# Replacements in a minibinder against ribosomal protein eL8

The target is large ribosomal subunit protein eL8 from Sulfolobus acidocaldarius.

Target sequence: MSKPSYVKFEVPQELADKVLEAVKKAKDSGKIKKGTNETTKAVERSQAKLVVIAEDVQPEEIVAHLPLLCEEKKIPYVYVPSKKSLGEACGLQVAAASVALMDPGEAKDLVDEIVKRVNEIKGKSS

Starting binder sequence: ESEEERAEREFRFFIRLGLFYWQLIQHYERRGKFRLARRHRRIYRRLLARNGYTEEEFVEELKRQGLDSPDWESDDYQNLDNPQ

Here is the predicted structure of the unmutated complex.
């Protein structure tokens, strides 16, 4: 099954699981913004530390701008397979197409690891 | 939900999504981020075309609905993650 065009790199399942854990920890001990409207504002204002984007968003245009904006703002971003799972990690009863971690809280070391792994996947490691 | 009700719900969502892109593109243009605006406009045009609109036609539709505010940050615009 092909990925949507906005999915720019492949995220292994074990890394995606760590991302969902990081979201949950940041929700409880830090600060997150839930949903694409708030995520876009956070990225444009350079307030996001990590952006999480679901891979199953339809229509794709809901999130298709986020990789472009994150690259422009030099903000790390990463994918998880399911918007339902992402919403659950945020404590929502509905899906979330994207989430911004503003303050990782107790997830700081986990977020740092995620960003390093993403950079290696994207081929940006030195 | 009838076929007509589904079509109207999908149209309203298309309007919200198109408005989001229109506002964001103008934001980038005002800040002189023309390459970024152009990349977003490519996506925006594709979305509009799939729904039967040119850019000019869509702006006219926004005006008809009283939705042609260019300020994407100051308005409480609708939640894109959960169509309603």
């Amino acid at each position: 099954m092909s990925k949507p065009s906005y999915v720019k790199f492949e995220v292994p399942q074990e890394l995606a699981d760590k991302v969902l854990e990081a979201v949950k920890k940041a929700k409880d001990s830090g600060k997150i913004k839930k949903g694409t409207n708030e995520t876009t504002k956070a990225v444009e204002r350079s307030q996001a530390k990590l952006v999480v984007i679901a891979e199953d968003v339809q229509p794709e245009e809901i999130v298709a701008h986020l990789p472009l904006l994150c690259e422009e703002k030099k903000i790390p971003y990463v994918y998880v397979p399911s918007k339902k799972s992402l919403g659950e990690a945020c404590g929502l009863q509905v899906a979330a197409a994207s989430v911004a971690l503003m303050d990782p809280g107790e997830a700081k070391d986990l977020v740092d690891e995620i960003v390093k792994r993403v950079n290696e996947i994207k081929g940006k490691s030195s | 939900e009838s076929e007509e009700e589904r079509a109207e719900r999908e149209f309203r969502f298309f309007i919200r999504l198109g408005l989001f892109y229109w506002q964001l593109i103008q934001h980038y243009e005002r800040r002189g981020k023309f390459r970024l605006a152009r990349r977003h406009r490519r996506i925006y045009r594709r979305l509009l075309a799939r729904n039967g609109y040119t850019e000019e036609e869509f702006v006219e539709e926004l005006k008809r609905q009283g939705l042609d505010s260019p300020d994407w940050e100051s308005d409480d615009y609708q939640n894109l993650d959960n169509p309603q």

All structures and binding outcomes here come from computation, not measurement.

## Mutant 1: F20S and D81H

When F20S and D81H go into the starting binder, our first reference, predicted affinity falls sharply. In the reference, Phe20 on helix 1 rests against target Thr40 and His65, while loop residue Asp81 nestles among target Gly35, Thr36, Ala96 and Ala97, hydrogen bonding to Thr36 and the Ala97 backbone.

The mutant cannot be placed reliably on the target. Serine offers little packing surface, and histidine may not fit where a small carboxylate does, so either replacement could be responsible. Neither is kept.

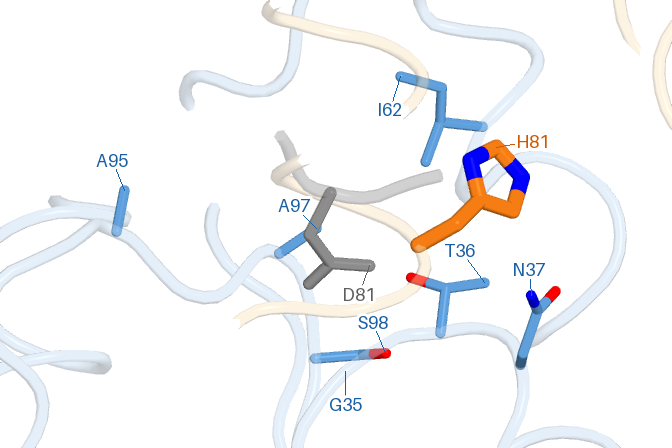
D81H beside target Gly35, Thr36 and Ala97, with the old side chain gray, the new one orange and target residues blue. In every panel, a dashed line is a polar contact in that particular model; the discussion ignores those that don't recur across predictions.

## Mutant 2: Y77T

By the model's reckoning, the Y77T mutant binds about as well as the reference. Tyr77, in a binder loop, has no stable target contact, whereas threonine hydrogen bonds to target Asn37. Binder Leu80 meanwhile stops packing against that asparagine, so the changes may cancel. Tyr77 stays.

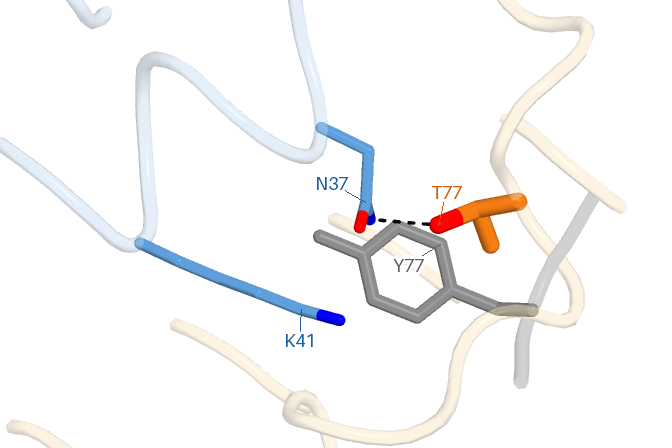
Y77T with target Asn37 and Lys41.

## Mutant 3: Y21W

It seems that Y21W, placed in the reference, is slightly favorable to predicted binding. On helix 1, Tyr21 lies against target Glu61 and His65 and hydrogen bonds to the Glu61 backbone. Tryptophan preserves these contacts and also reaches target Ala64. Its broader ring may outweigh the packing lost between binder Leu24 and target Thr40, and between binder Ile43 and target Glu61. This mutant becomes the reference.

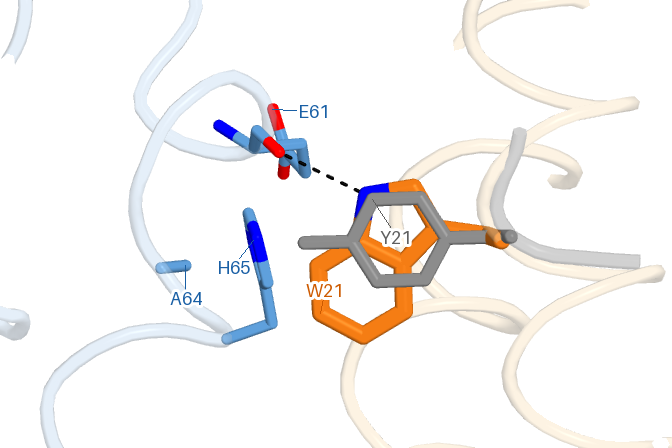
Y21W with target Glu61, Ala64 and His65.

## Mutant 4: R39Q

With R39Q, the binder is expected to bind much as before. Arg39 on helix 2 leans on target Leu68, which the shorter glutamine only grazes. Binder Leu36 also loses packing, but a new salt bridge from binder Arg31 to target Glu44 may compensate. The reference is unchanged.

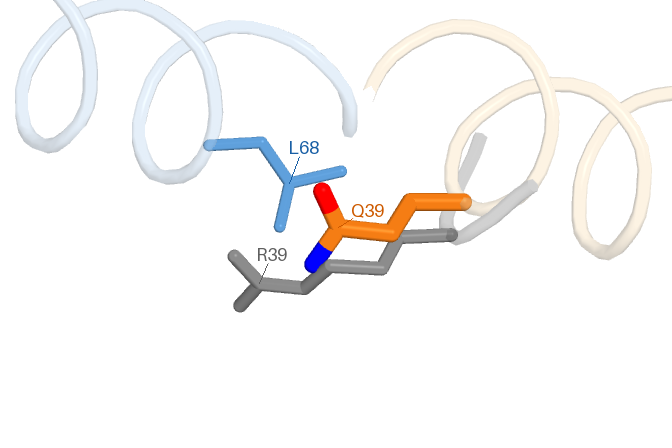
R39Q with target Leu68.

## Mutant 5: W21Y and E57A

When W21Y and E57A go into the binder, predicted affinity holds. The restored Tyr21 gives up target Ala64 but hydrogen bonds to the backbones of both Glu61 and His65, plausibly a fair exchange. Position 57, on helix 3, has no lasting target contact as either residue. The two effects cannot be separated, and the reference keeps Trp21 and Glu57.

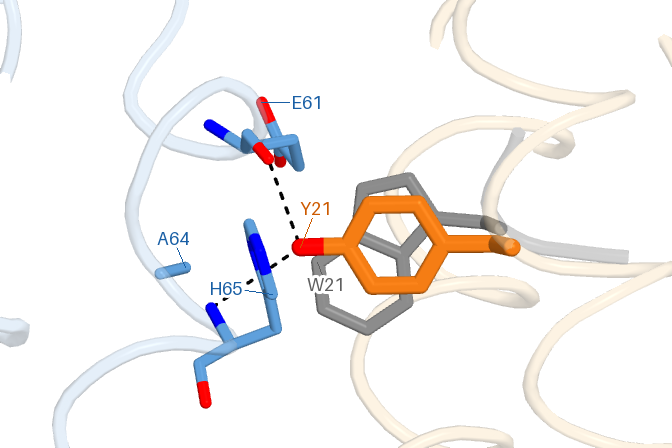
W21Y with target Glu61, Ala64 and His65.

## Mutant 6: H40I

The model rates the H40I mutant a slightly stronger binder than the reference. His40 on helix 2 sits against target His65 and Leu68, whereas isoleucine only brushes Leu68 and Leu69. A nonpolar side chain may suit those leucines, but the benefit could be indirect: binder Tyr28 now packs against target Glu44, and binder Arg31 forms a salt bridge with it. H40I is carried forward.

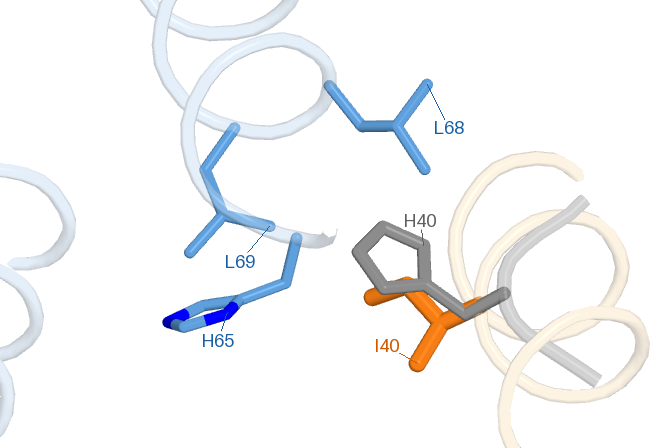
H40I with target His65, Leu68 and Leu69.

## Mutant 7: N82T

N82T appears inconsequential for predicted binding. Near the binder's C terminus, Asn82 touches target Val94 and hydrogen bonds to the Ala95 backbone. Threonine makes only glancing contact with Ala95, suggesting that the asparagine's interactions add little. The replacement is set aside.

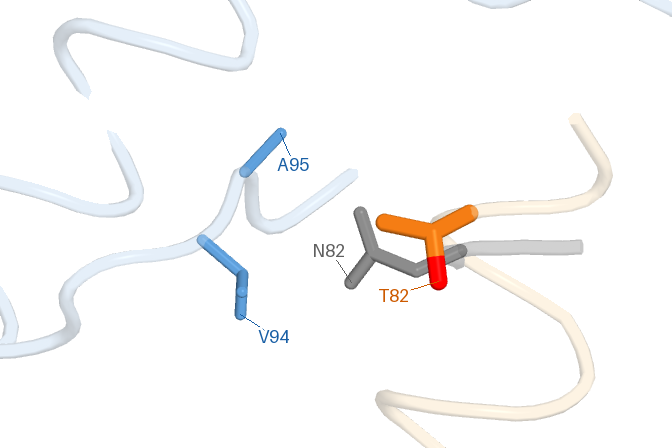
N82T with target Val94 and Ala95.

## Mutant 8: W72F and L80E

Carrying W72F and L80E, the binder is predicted to bind about as before. Loop residue Trp72 spans target Thr40, Lys41 and Glu44, while the smaller phenylalanine reaches only Thr40. Glu80 loses the contact Leu80 makes with target Asn37. New loop interactions, binder Asp75 with target Arg45 and binder Tyr77 with target Asn37, may offset these losses. Neither replacement is kept.

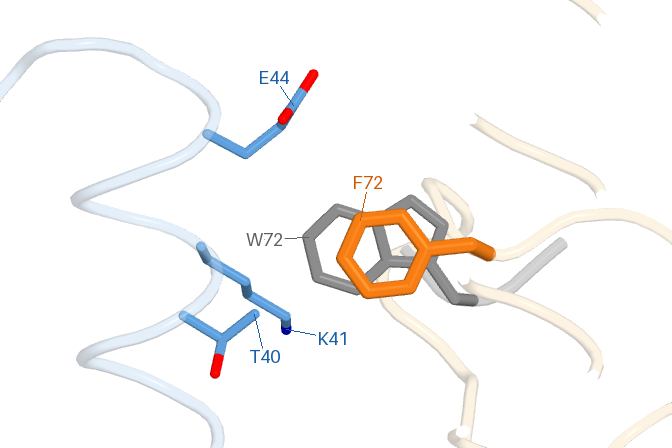
W72F with target Thr40, Lys41 and Glu44.

## Mutant 9: N82M

When N82M goes into the binder, computed affinity holds. Methionine retains the packing against target Val94, but lacks asparagine's amide and loses the hydrogen bond to the Ala95 backbone. That bond again looks dispensable. Asn82 stays.

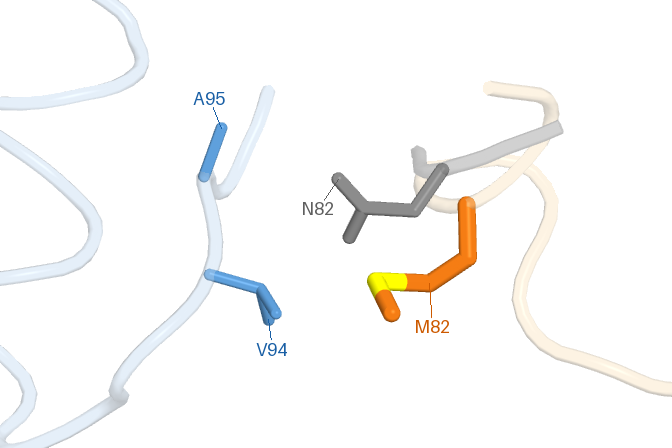
N82M with target Val94 and Ala95.

## Mutant 10: A49S

By the model's reckoning, the A49S mutant is about as good a binder as the reference. Neither alanine nor serine at this helix 2 position contacts the target consistently, so the added hydroxyl probably has no partner there. The reference stands.

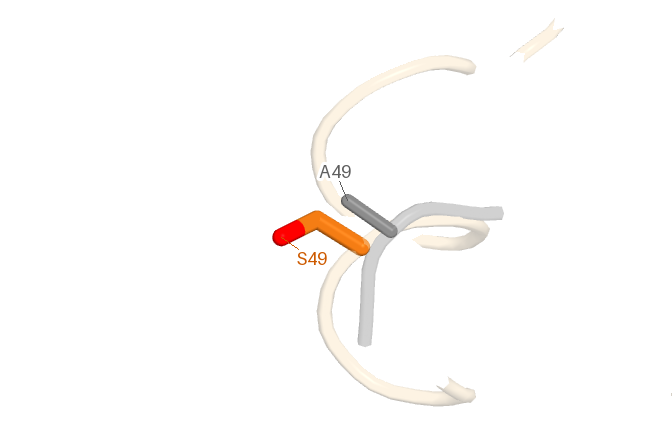
A49S, with no target residue near enough to draw.

## Mutant 11: F11R and W21Y

Together, F11R and W21Y seem favorable to predicted binding. On helix 1, neither Phe11 nor Arg11 has a stable target contact. Tyr21 loses tryptophan's contact with target Ala64, keeps the Glu61 backbone bond and adds hydrogen bonds to the backbone and side chain of target His65. Binder Ile43 regains packing against target Glu61.

The extra bonds may help, yet tyrosine is predicted to be slightly worse than tryptophan in the starting background and brings no gain alongside E57A. Arg11, or the presence of Ile40, could make the difference, so neither replacement earns sole credit. Both enter the reference.

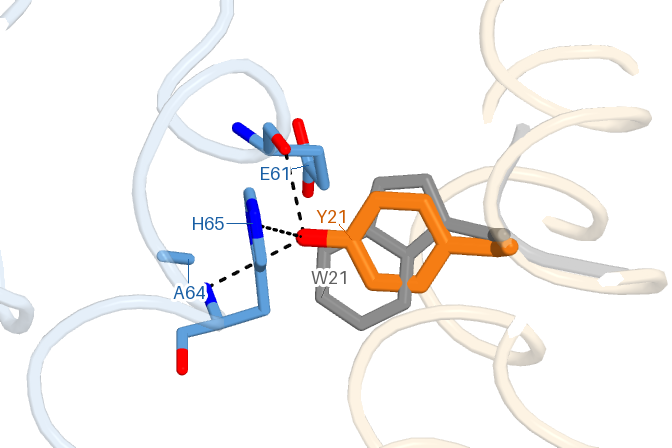
W21Y with target Glu61, Ala64 and His65.

## Mutant 12: E73D

With E73D, the binder is expected to engage the target as before. Loop residue Glu73 makes a backbone hydrogen bond to target Lys41 and a salt bridge with Arg45. Aspartate keeps both and adds packing against Lys41, so the shorter acid apparently serves equally well. Glu73 stays.

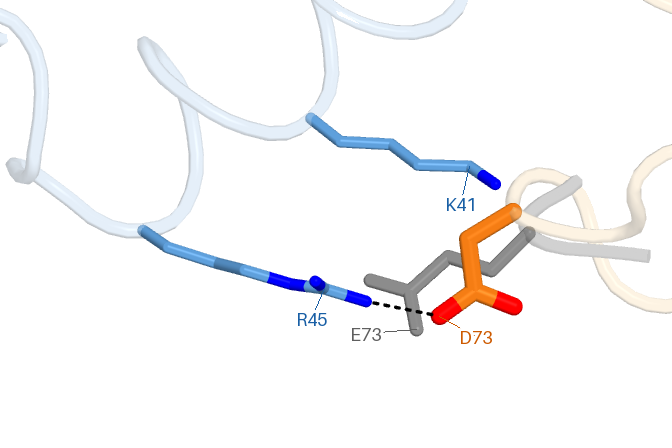
E73D with target Lys41 and Arg45.

## Mutant 13: R50K

Putting R50K into the binder leaves predicted affinity about level. Arg50 on helix 2 forms a salt bridge with target Glu61, and lysine does the same. The conserved charge may explain the tie, although binder Arg46 loses its own bridge to that glutamate. The replacement is not kept.

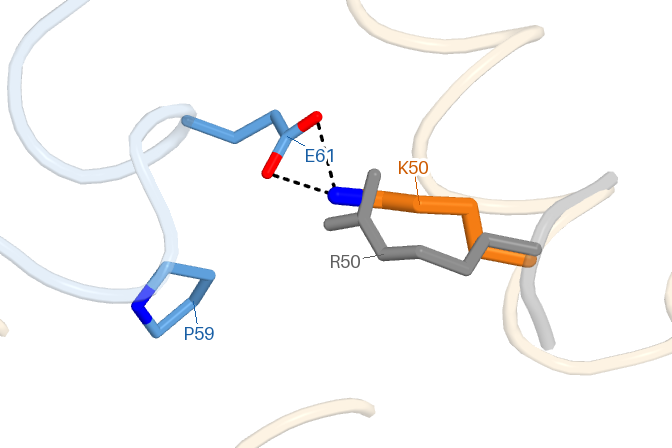
R50K with target Pro59 and Glu61.

## Mutant 14: R50H

The model puts the R50H mutant on a par with the reference. Histidine, shorter and mostly uncharged, loses the salt bridge and scarcely reaches target Glu61. A positive charge at position 50 therefore looks optional, perhaps because binder Arg46 also pairs with that glutamate. Arg50 stays.

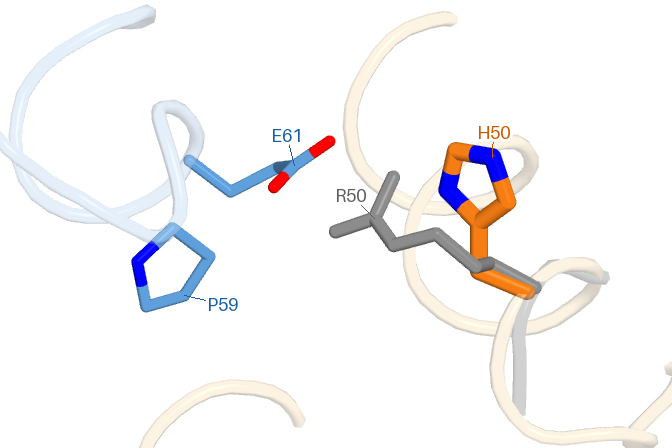
R50H with target Pro59 and Glu61.

## Mutant 15: F13Y

Placed in the reference, F13Y seems to make little difference to predicted binding. Phe13 on helix 1 covers target Pro59 and Ile62. Tyrosine covers the same nonpolar patch, and its hydroxyl makes no evident bond to the target. The reference is unchanged.

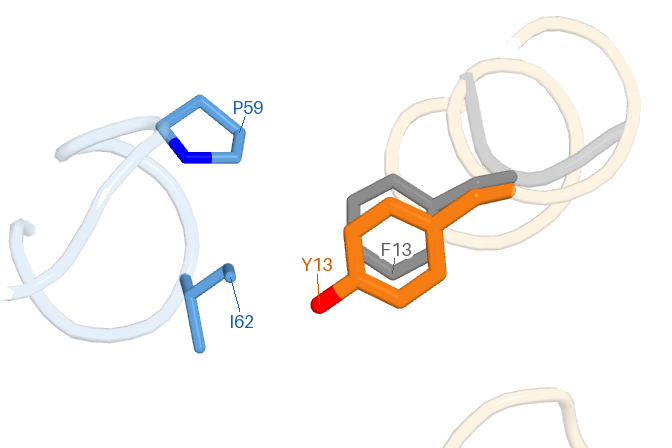
F13Y with target Pro59 and Ile62.

## Mutant 16: F13M and Q78V

With F13M and Q78V, modelled binding is much as before. Met13 loses the ring's hold on target Pro59 and Ile62, though binder Leu17 now reaches Pro59. In the loop, Gln78 only skims target Asn37, whereas Val78 hydrogen bonds to it through its own backbone. These gains may balance the loss. Neither replacement is carried forward.

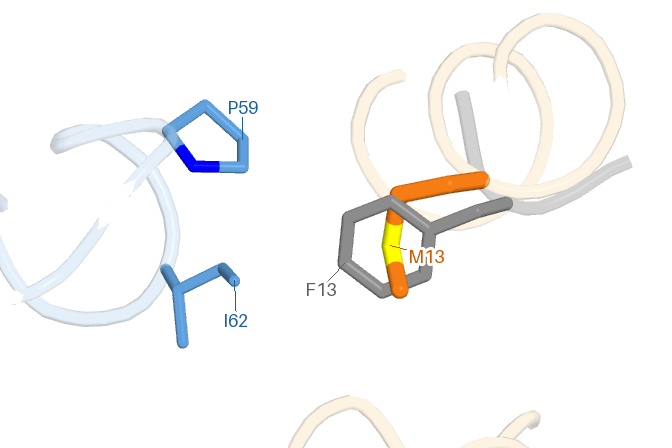
F13M with target Pro59 and Ile62.

## The resulting design

The best design is mutant 11, predicted to bind far better than the start and with a confidently modelled interface. It carries F11R and H40I, position 21 having returned to tyrosine.

Final binder sequence: ESEEERAERERRFFIRLGLFYWQLIQHYERRGKFRLARRIRRIYRRLLARNGYTEEEFVEELKRQGLDSPDWESDDYQNLDNPQ

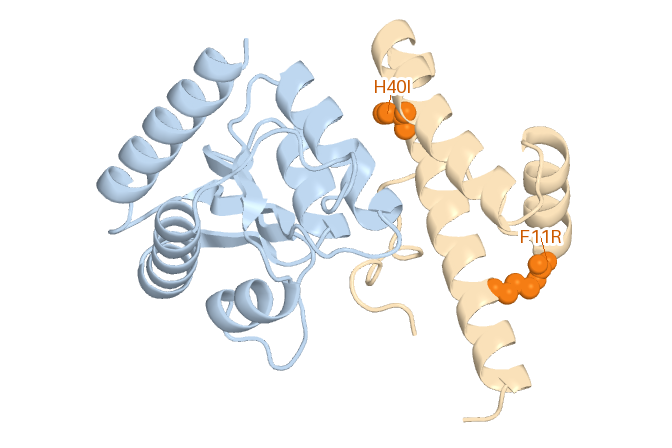
The whole final complex, with the target pale blue, the binder pale orange and side chains that differ from the start as orange spheres.

## What this target wants

The predictions favor aromatic and aliphatic side chains against the target helix running through Glu61, His65 and Leu69. Binder Leu17, Phe20 and Leu24 supply these from helix 1, and Leu36, Ile40 and Ile43 from helix 2. Position 21 suits a ring that can donate a hydrogen bond, either tyrosine or tryptophan. Isoleucine is slightly preferred to histidine at 40, while Arg11 is supported only in combination with Tyr21.

Around this core, the modelled binder matches charges: its Arg31, Lys33, Arg46 and Arg50 meet target glutamates, and an acid at 73 meets target Arg45. Its loop lays Trp72 against target Thr40 and Lys41, and sets Asp81 against the backbone of target Thr36 and Ala97. Binder positions 13, 39, 50, 72, 73, 77 and 82 tolerate the replacements tried, without predicted gain.

The change to avoid is serine at 20 together with histidine at 81. Since their effects are not separated, the predictions favor keeping both the aromatic ring at 20 and the small acid at 81.